Biochemist: The target is an acyl carrier protein from Streptomyces: MTTVLDRVTQILVSHLGVDEGQVTPDTGFKELGMDSLDLVEIIIRFEEEFASEADSGDEFEITDDQARKITTVDDAVTYLKSRGIQDR

The starting binder is a nanobody, numbered sequentially: QVQLVESGGGLVQAGGSLRLSCAASGFDSTVWRMEWYRQAPGKEREGVASIDYFGHGTRYADSVKGRFTISRDNAKNTVYLQMNSLKPEDTAVYYCNVRVVDDDFNFGPYWGQGTQVTVSA

In silico complex, binder last:
């Protein structure tokens, strides 16, 4: 079973090179040491990873307003689920 | 200070082509998206094309798919819109929109002044 949390966690681990143990739902993106480039790359990676599962279909996009609200791992998971993306 | 310099607009016959450019400078933020919008007289501004930081994620309005191509040159912080098979209904002011984020995770769009595209029958 692969959850949205697991998939978000693996994107963060892979991109930032952090330990999985550093990534919890309450973990902040700034707490992980992300700068603006990291954030851009992570958000675009989320768009790519989840596009086929989102309610909007292949035109899934995370807007500025939505990205601004995603400050923790759980914020990302909650937002993605709100777009129809489900745990597997 | 952020500056956007748009160019490439003009008057062209239907069926013709134009290439718009928008060069962005004067910022120390990450440019995560570059977009083109247009506004025809008496109509609301509409999105035309969008491209992400990596150049992979492109999106187009249905009315321009297959005719317009967005691209970007990250070394120059420049976005392009190649407009082929132009129609009179493409007549509008075309606006460059650059979306940035800084290291404090503040987001802000910047808009160009617009460039007129007129397509004659």
């Amino acid at each position: 079973m692969t959850t949205v949390l697991d998939r978000v966690t693996q994107i963060l681990v892979s991109h930032l090179g952090v330990d999985e143990g550093q990534v919890t739902p309450d973990t902040g993106f700034k707490e992980l040491g992300m700068d603006s480039l990291d954030l851009v790359e992570i958000i675009i990676r989320f768009e790519e990873e989840f596009a086929s599962e989102a309610d909007s279909g292949d035109e899934f996009e995370i807007t500025d307003d939505q990205a601004r609200k995603i400050t923790t791992v759980d914020d990302a998971v909650t937002y993605l689920k709100s777009r129809g993306i489900q745990d597997r | 200070q952020v500056q956007l310099v748009e160019s490439g607009g003009g008057l062209v016959q239907a069926g013709g082509s134009l290439r718009l450019s928008c060069a962005a400078s004067g910022f120390d933020s990450t440019v995560w998206r570059m977009e083109w919008y247009r506004q025809a007289p008496g109509k609301e501004r509409e999105g035309v094309a969008s491209i992400d930081y990596f150049g992979h994620g492109t999106r187009y309005a249905d009315s321009v798919k297959g005719r317009f191509t967005i691209s970007r040159d990250n070394a120059k912080n420049t976005v392009y819109l190649q407009m082929n098979s132009l129609k009179p209904e493409d007549t509008a002011v075309y606006y460059c929109n650059v979306r940035v984020v800084d290291d404090d995770f503040n987001f802000g769009p910047y808009w160009g002044q617009g460039t007129q595209v007129t397509v004659s029958a």

Where do they meet?

Structural biologist: Mostly along the target's helical stretch from S36 to E48, and from E59 to R68. Hydrophobic L37, L39, V40, I43 and I44 lie among acidic residues such as D35, E47, E61 and D64. All structures and outcomes here are a model's predictions, plausible but untested by experiment.

Biochemist: Each trial alters the template, the best design so far. The first swaps binder F to Y at position 54, D to I at 103 and F to V at 105. What do the originals touch?

Structural biologist: In CDR2, F54 rests on target E41 and I44. In CDR3, D103 hydrogen-bonds to target S36, and F105 lies against K30, M34, D35 and L39. The variant is a far poorer predicted binder, with no reliable pose. Lost hydrogen bonds or lost bulk could each explain it.

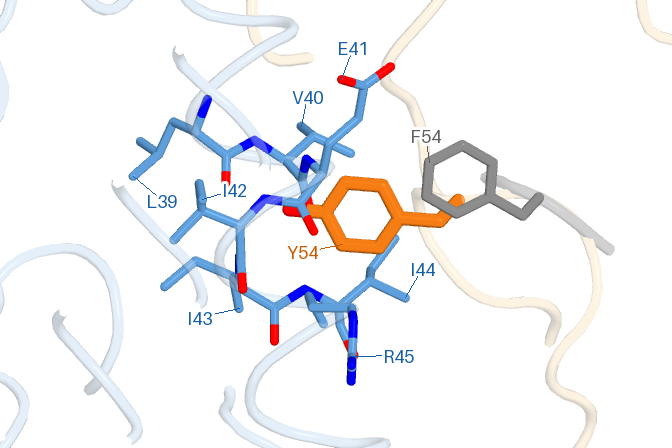
F to Y at 54 on the earlier pose, near target E41 and I44, with the old side chain gray, the new orange and the target blue. In every panel, a dashed line is a polar contact in that particular model; the discussion ignores those that don't recur across predictions.

Biochemist: What about R to K at position 99, in CDR3, with F to Q at 105?

Structural biologist: R99 forms a salt bridge with target D64, and F105 covers M34 and L39. This comes out far behind in the prediction, without a settled pose. Lysine keeps the charge, so I suspect the polar glutamine.

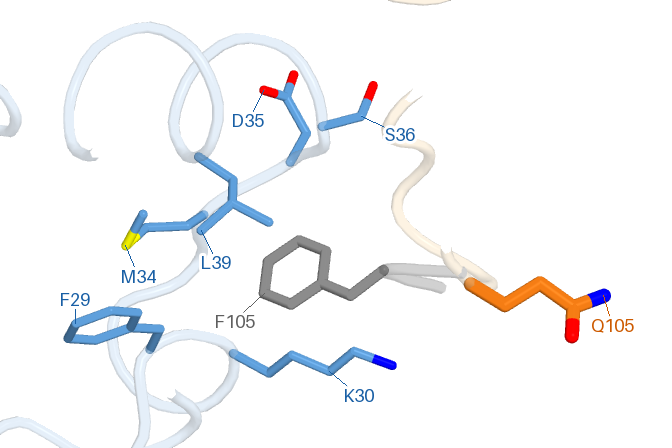
F to Q at 105 on the earlier pose, near target K30, M34 and L39.

Biochemist: And T to V at position 30, in CDR1, with R to H at 99?

Structural biologist: T30 hydrogen-bonds to target S36 and L37 and touches V40, while R99 pairs with D64. The prediction is about level. V30 keeps the packing without the hydrogen bonds, and H99 hydrogen-bonds to D64, so the salt bridge seems replaceable. Neither swap is kept.

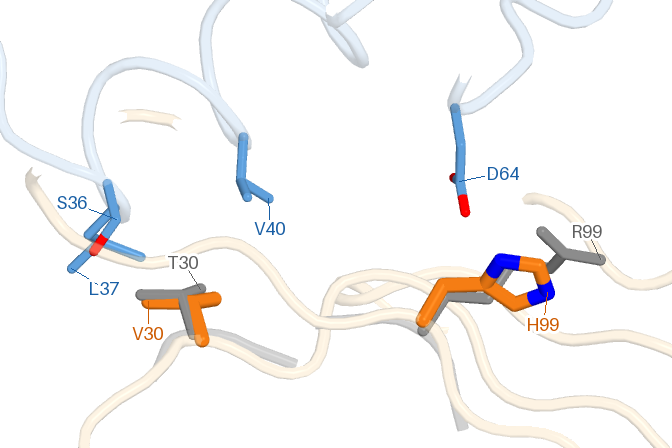
T to V at 30 and R to H at 99, with target S36, L37, V40 and D64.

Biochemist: Next, V to T at position 100 and G to D at 108?

Structural biologist: Neither CDR3 residue has a lasting target contact. The variant is a better predicted binder and becomes the template. The new residues stay clear of the target too, and binder T30 and W32 even lose some contacts, so the interface doesn't explain the gain. Loop shape might.

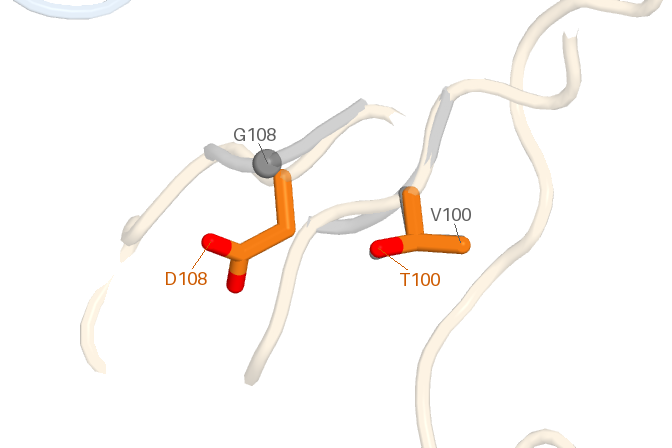
V to T at 100 and G to D at 108, with no target residue close enough to draw.

Biochemist: Now T to W at position 30, R to N at 99 and F to N at 107?

Structural biologist: T30 sits against target S36, L37 and V40, R99 pairs with D64, and F107, in CDR3, covers L39, D64, A67 and R68. By the model, this is much less likely to bind, and its placement is uncertain. Tryptophan may crowd the helix, or the asparagines may cover too little.

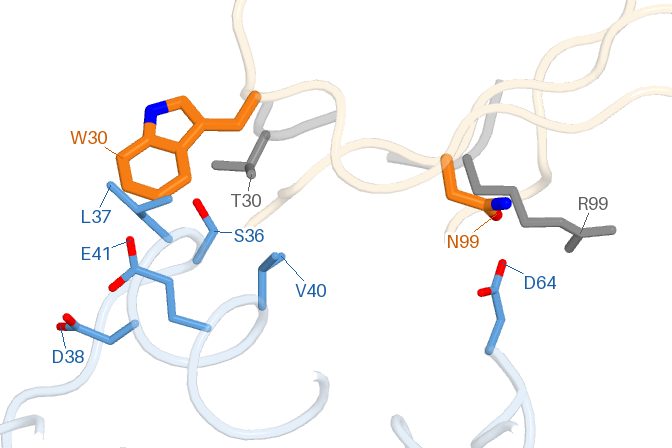
T to W at 30 and R to N at 99 on the earlier pose, near target S36, L37 and D64.

Biochemist: D to H at position 103, with F to Y at 105?

Structural biologist: D103 grips target S36, despite the like charge of nearby D35. F105 nestles among F29, K30, M34, D35 and L39. The pair falls far behind in the prediction. H103 leans on D35 and loses the S36 hydrogen bonds, while Y105 trades packing on M34 and D35 for a hydrogen bond to M34's backbone. Either change could be costly.

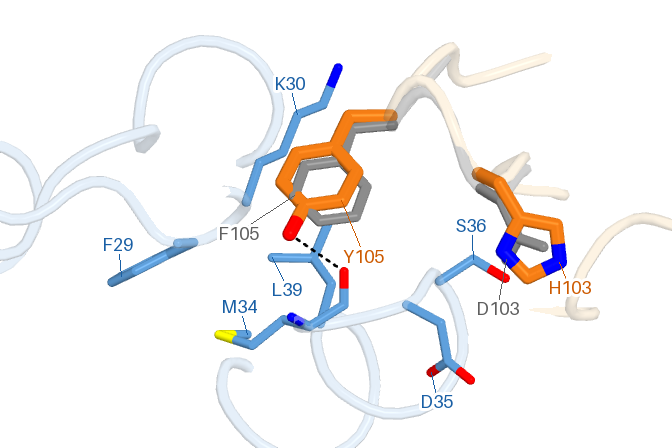
D to H at 103 and F to Y at 105, with target F29, M34, D35 and S36.

Biochemist: F to R at position 54, D to Y at 103 and F to T at 107?

Structural biologist: The originals meet target E41 and I44, then S36, then the patch around L39 and A67. The result is a much poorer predicted binder with no dependable pose. Two hydrophobic rings and the aspartate go at once, so blame can't be assigned.

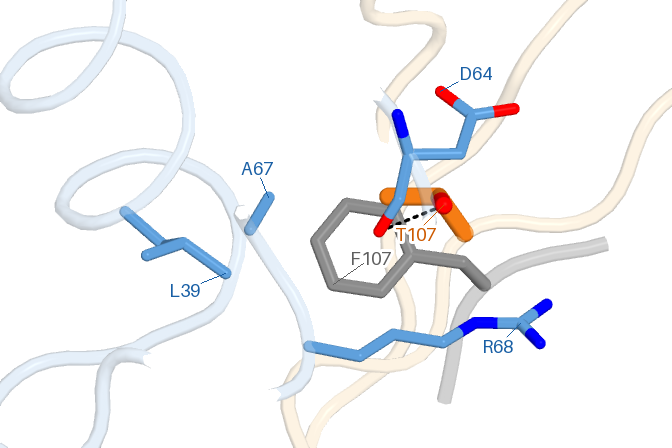
F to T at 107, near target L39, D64, A67 and R68.

Biochemist: D to N at position 52, in CDR2, with R to H at 99?

Structural biologist: D52 touches target I44 near the like-charged E48, and R99 pairs with D64. The model finds binding about as likely as before, so the template stays. N52 keeps the I44 contact, H99 hydrogen-bonds to D64, and binder H56 gains a hydrogen bond to E48. Removing the repulsion apparently isn't enough here.

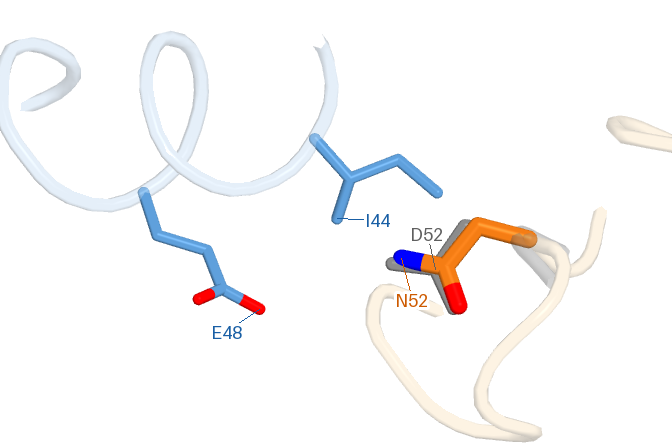
D to N at 52, with target I44 and E48.

Biochemist: D to S at position 102 and D to T at 103?

Structural biologist: D102 only grazes target S36, whereas D103 hydrogen-bonds to its side chain and backbone. This variant is far less likely to bind, by the model. Both new residues merely brush S36. Losing D103's bonds probably outweighs any relief of repulsion from D35.

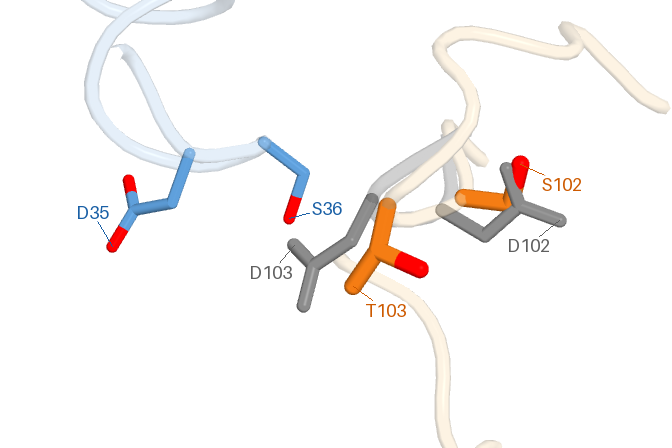
D to S at 102 and D to T at 103, with target D35 and S36.

Biochemist: Y to R at position 53, in CDR2, with R to H at 99?

Structural biologist: Y53 lies on target L37 and V40, and R99 bridges to D64. The prediction hardly moves, and neither swap is kept. R53 covers the same two residues, presumably with its aliphatic stem, and H99 again hydrogen-bonds to D64.

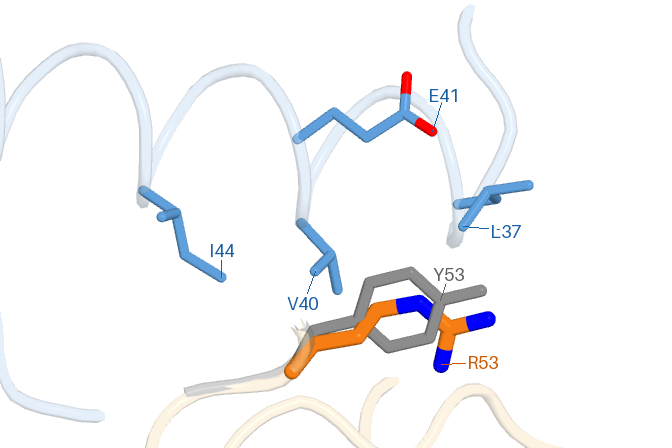
Y to R at 53, with target L37, V40, E41 and I44.

Biochemist: F to N at position 54 and F to Y at 107?

Structural biologist: F54 contacts target E41 and I44, and F107 spans L39, D64, A67 and R68. It is a predicted tie, leaving the template unchanged. N54 just skims I44 and E48, while Y107 keeps the ring's contacts and adds a hydrogen bond from its backbone to R68. The ring at 54 looks dispensable, unless tyrosine is compensating.

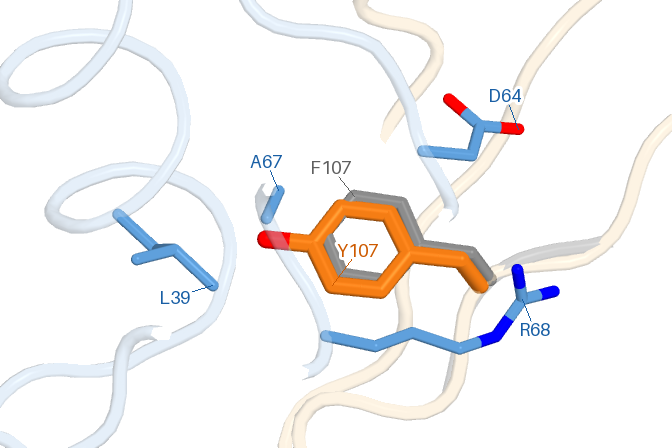
F to Y at 107, with target L39, D64, A67 and R68.

Biochemist: D to Y at position 52, F to T at 54 and F to G at 105?

Structural biologist: D52 and F54 both touch target I44, and F105 occupies the site by F29, M34 and L39. The prediction puts this far behind, with no convincing pose. Glycine would leave that site empty, though the other swaps may contribute.

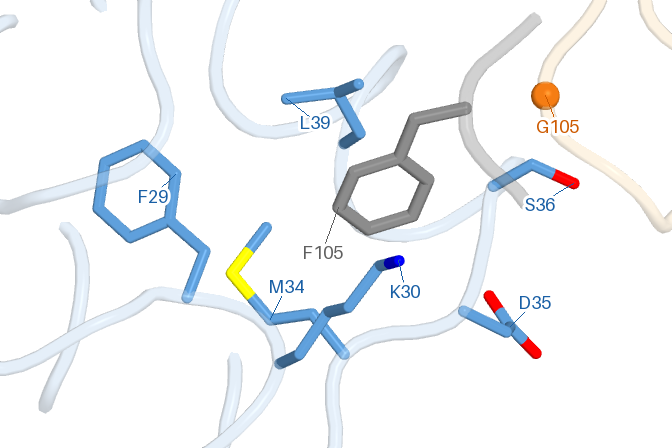
F to G at 105, near target F29, M34 and L39.

Biochemist: T to D at position 30, F to L at 105 and F to A at 107?

Structural biologist: T30 hydrogen-bonds to target S36, and the two rings share L39. This is a far poorer predicted binder, and no clear pose emerges. Shrinking both rings probably uncovers hydrophobic surface, and D30 adds charge beside an acidic target.

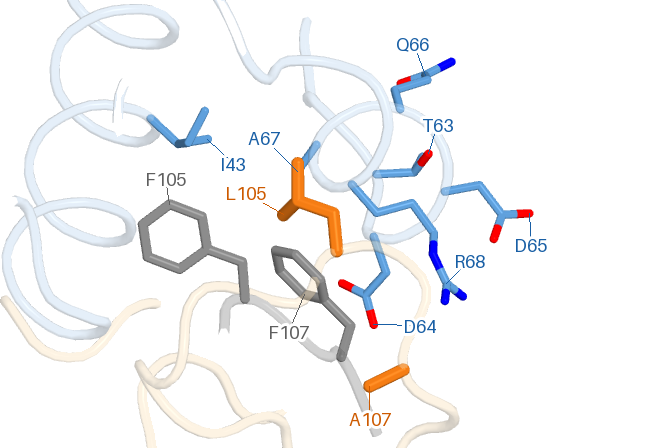
F to L at 105 and F to A at 107 on the earlier pose, near target D64, A67 and R68.

Biochemist: D to V at position 52, F to W at 54 and F to R at 107?

Structural biologist: The first two meet target I44, and F107 reaches from L39 to R68. By the model, binding is much less likely, and the pose is unresolved. Arginine might suit target D64, but it would also face positive R68 and hydrophobic L39. That is only one possible cause.

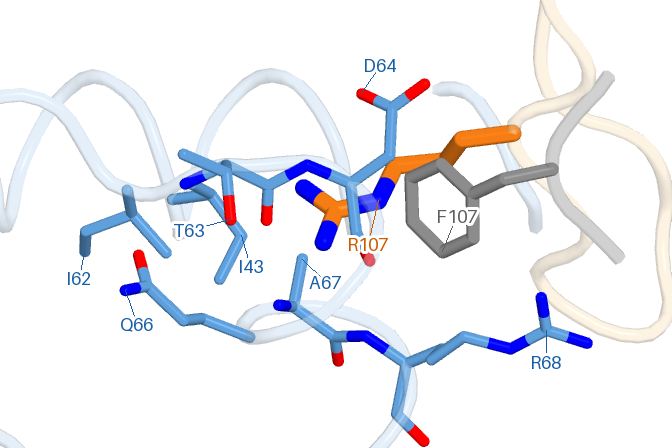
F to R at 107 on the earlier pose, near target D64, A67 and R68.

Biochemist: D to N at position 52, Y to W at 53 and R to H at 99?

Structural biologist: D52 sits by target I44 and E48, Y53 on L37 and V40, and R99 against D64. This comes out ahead in the prediction, and all three enter the template. N52 hydrogen-bonds to E47 and H99 to D64. Those two swaps alone were neutral, which points to W53 in this combination. It has no stable target contact, so it may act indirectly: binder F54 now covers L37 and V40, and W32 reaches I44.

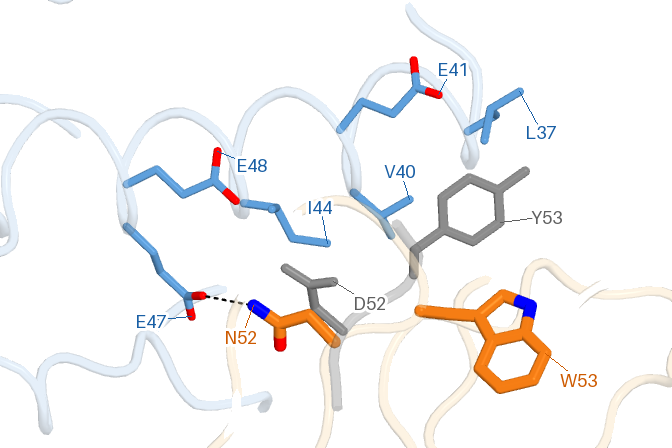
D to N at 52 and Y to W at 53, with target L37, V40, I44 and E47.

Biochemist: N to S at position 52 and F to N at 105?

Structural biologist: N52 touches target I44 and bonds to E47, while F105 lies against K30, M34, D35 and L39. The variant drops far behind in the prediction. S52 keeps I44 but loses E47, and N105 makes only glancing contacts. A small amide probably can't replace the ring.

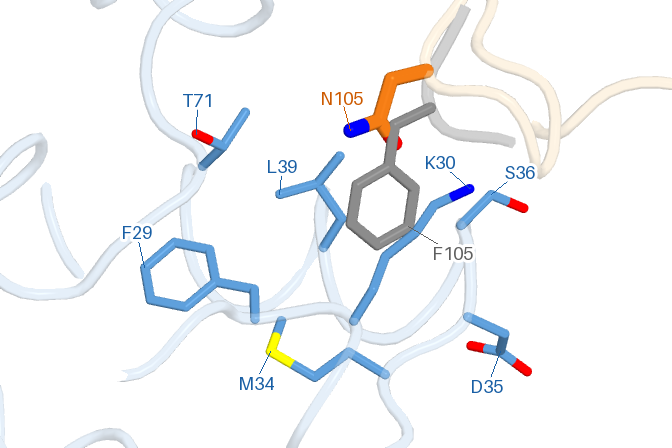
F to N at 105, with target K30, M34, L39 and T71.

Biochemist: F to P at position 54 and F to L at 107?

Structural biologist: F54 now covers target L37, V40 and I44, and F107 covers L39, D64, A67 and R68. This is a poorer predicted binder. P54 comes away from the target, L107 no longer reaches L39, and binder T30 loses S36. Reduced hydrophobic coverage is a plausible cause.

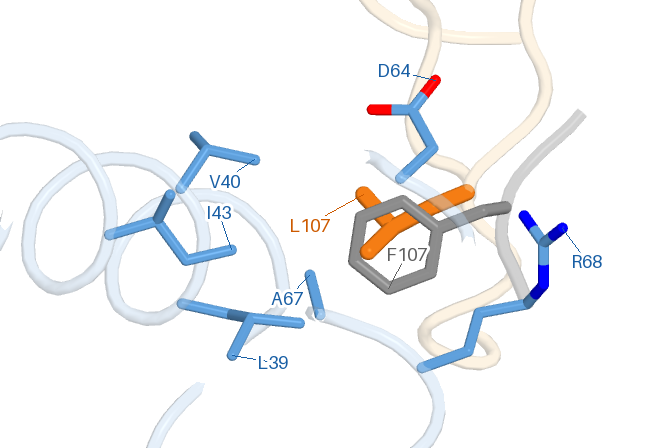
F to L at 107, with target L39, D64, A67 and R68.

Biochemist: F to M at position 54, D to E at 103 and F to K at 107?

Structural biologist: F54 lies along the helix at target V40, D103 holds S36, and F107 sits between L39 and R68. The model makes this far less likely to bind and gives no trustworthy pose. Glutamate may be too long for the S36 bonds, and lysine may suit R68 badly.

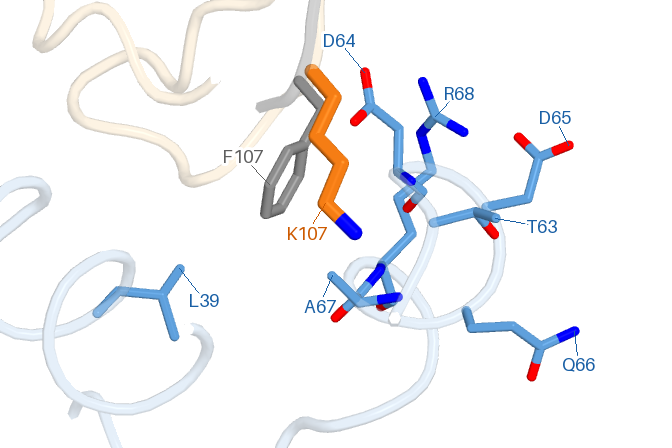
F to K at 107 on the earlier pose, near target L39, D64 and R68.

Biochemist: D to S at position 102 and P to S at 109?

Structural biologist: D102 grazes target S36, and P109, also in CDR3, has no regular contact. The variant is a better predicted binder, and both swaps are kept. S102 still brushes S36 and S109 only skims D64, so contacts explain little. Less negative charge or a freer loop may help. With serine tolerated at 102, the earlier loss with S102 and T103 more likely came from position 103.

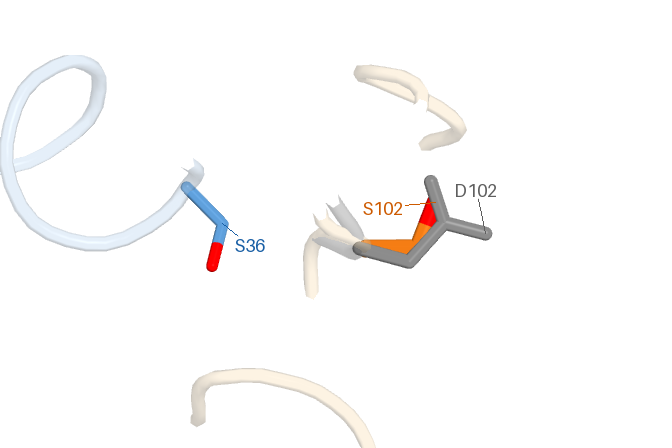
D to S at 102, with target S36.

Biochemist: Which design is best overall?

Structural biologist: That one, a far better predicted binder than the start. It carries N52, W53, H99, T100, S102, D108 and S109: QVQLVESGGGLVQAGGSLRLSCAASGFDSTVWRMEWYRQAPGKEREGVASINWFGHGTRYADSVKGRFTISRDNAKNTVYLQMNSLKPEDTAVYYCNVHTVSDDFNFDSYWGQGTQVTVSA

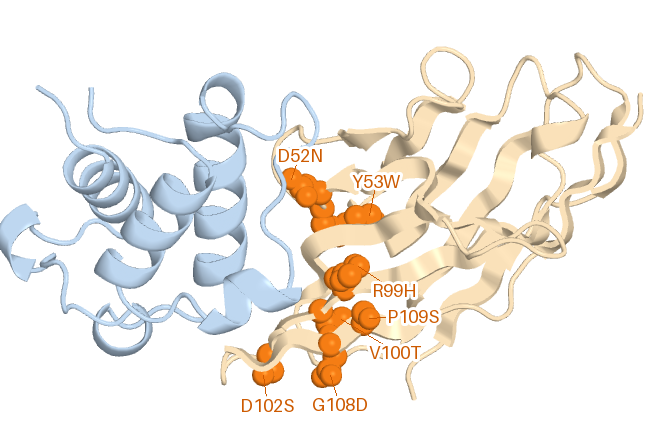
The final complex, with the target pale blue, the binder pale orange and side chains changed from the start as orange spheres.

Biochemist: So what does this target want?

Structural biologist: The predictions favor phenylalanine at binder 105, against target F29, M34 and L39, and phenylalanine or tyrosine at 107, across L39, A67 and R68. They favor aspartate at 103 for its hydrogen bonds to S36, despite nearby D35. Every variant departing from these fell behind, though always alongside other swaps.

Binder W32 and, less strictly, F54 cover the hydrophobic helix face around V40 and I44. The acidic rim takes salt bridges from R33 and R59 to E47 and E61, which no trial altered, and hydrogen bonds from N52 to E47 and H99 to D64.

The predictions argue against small, polar or charged replacements for the CDR3 rings, and against even conservative changes at 103. They favor keeping that core and varying its neighbors, since each gain involved positions that end up with little or no target contact.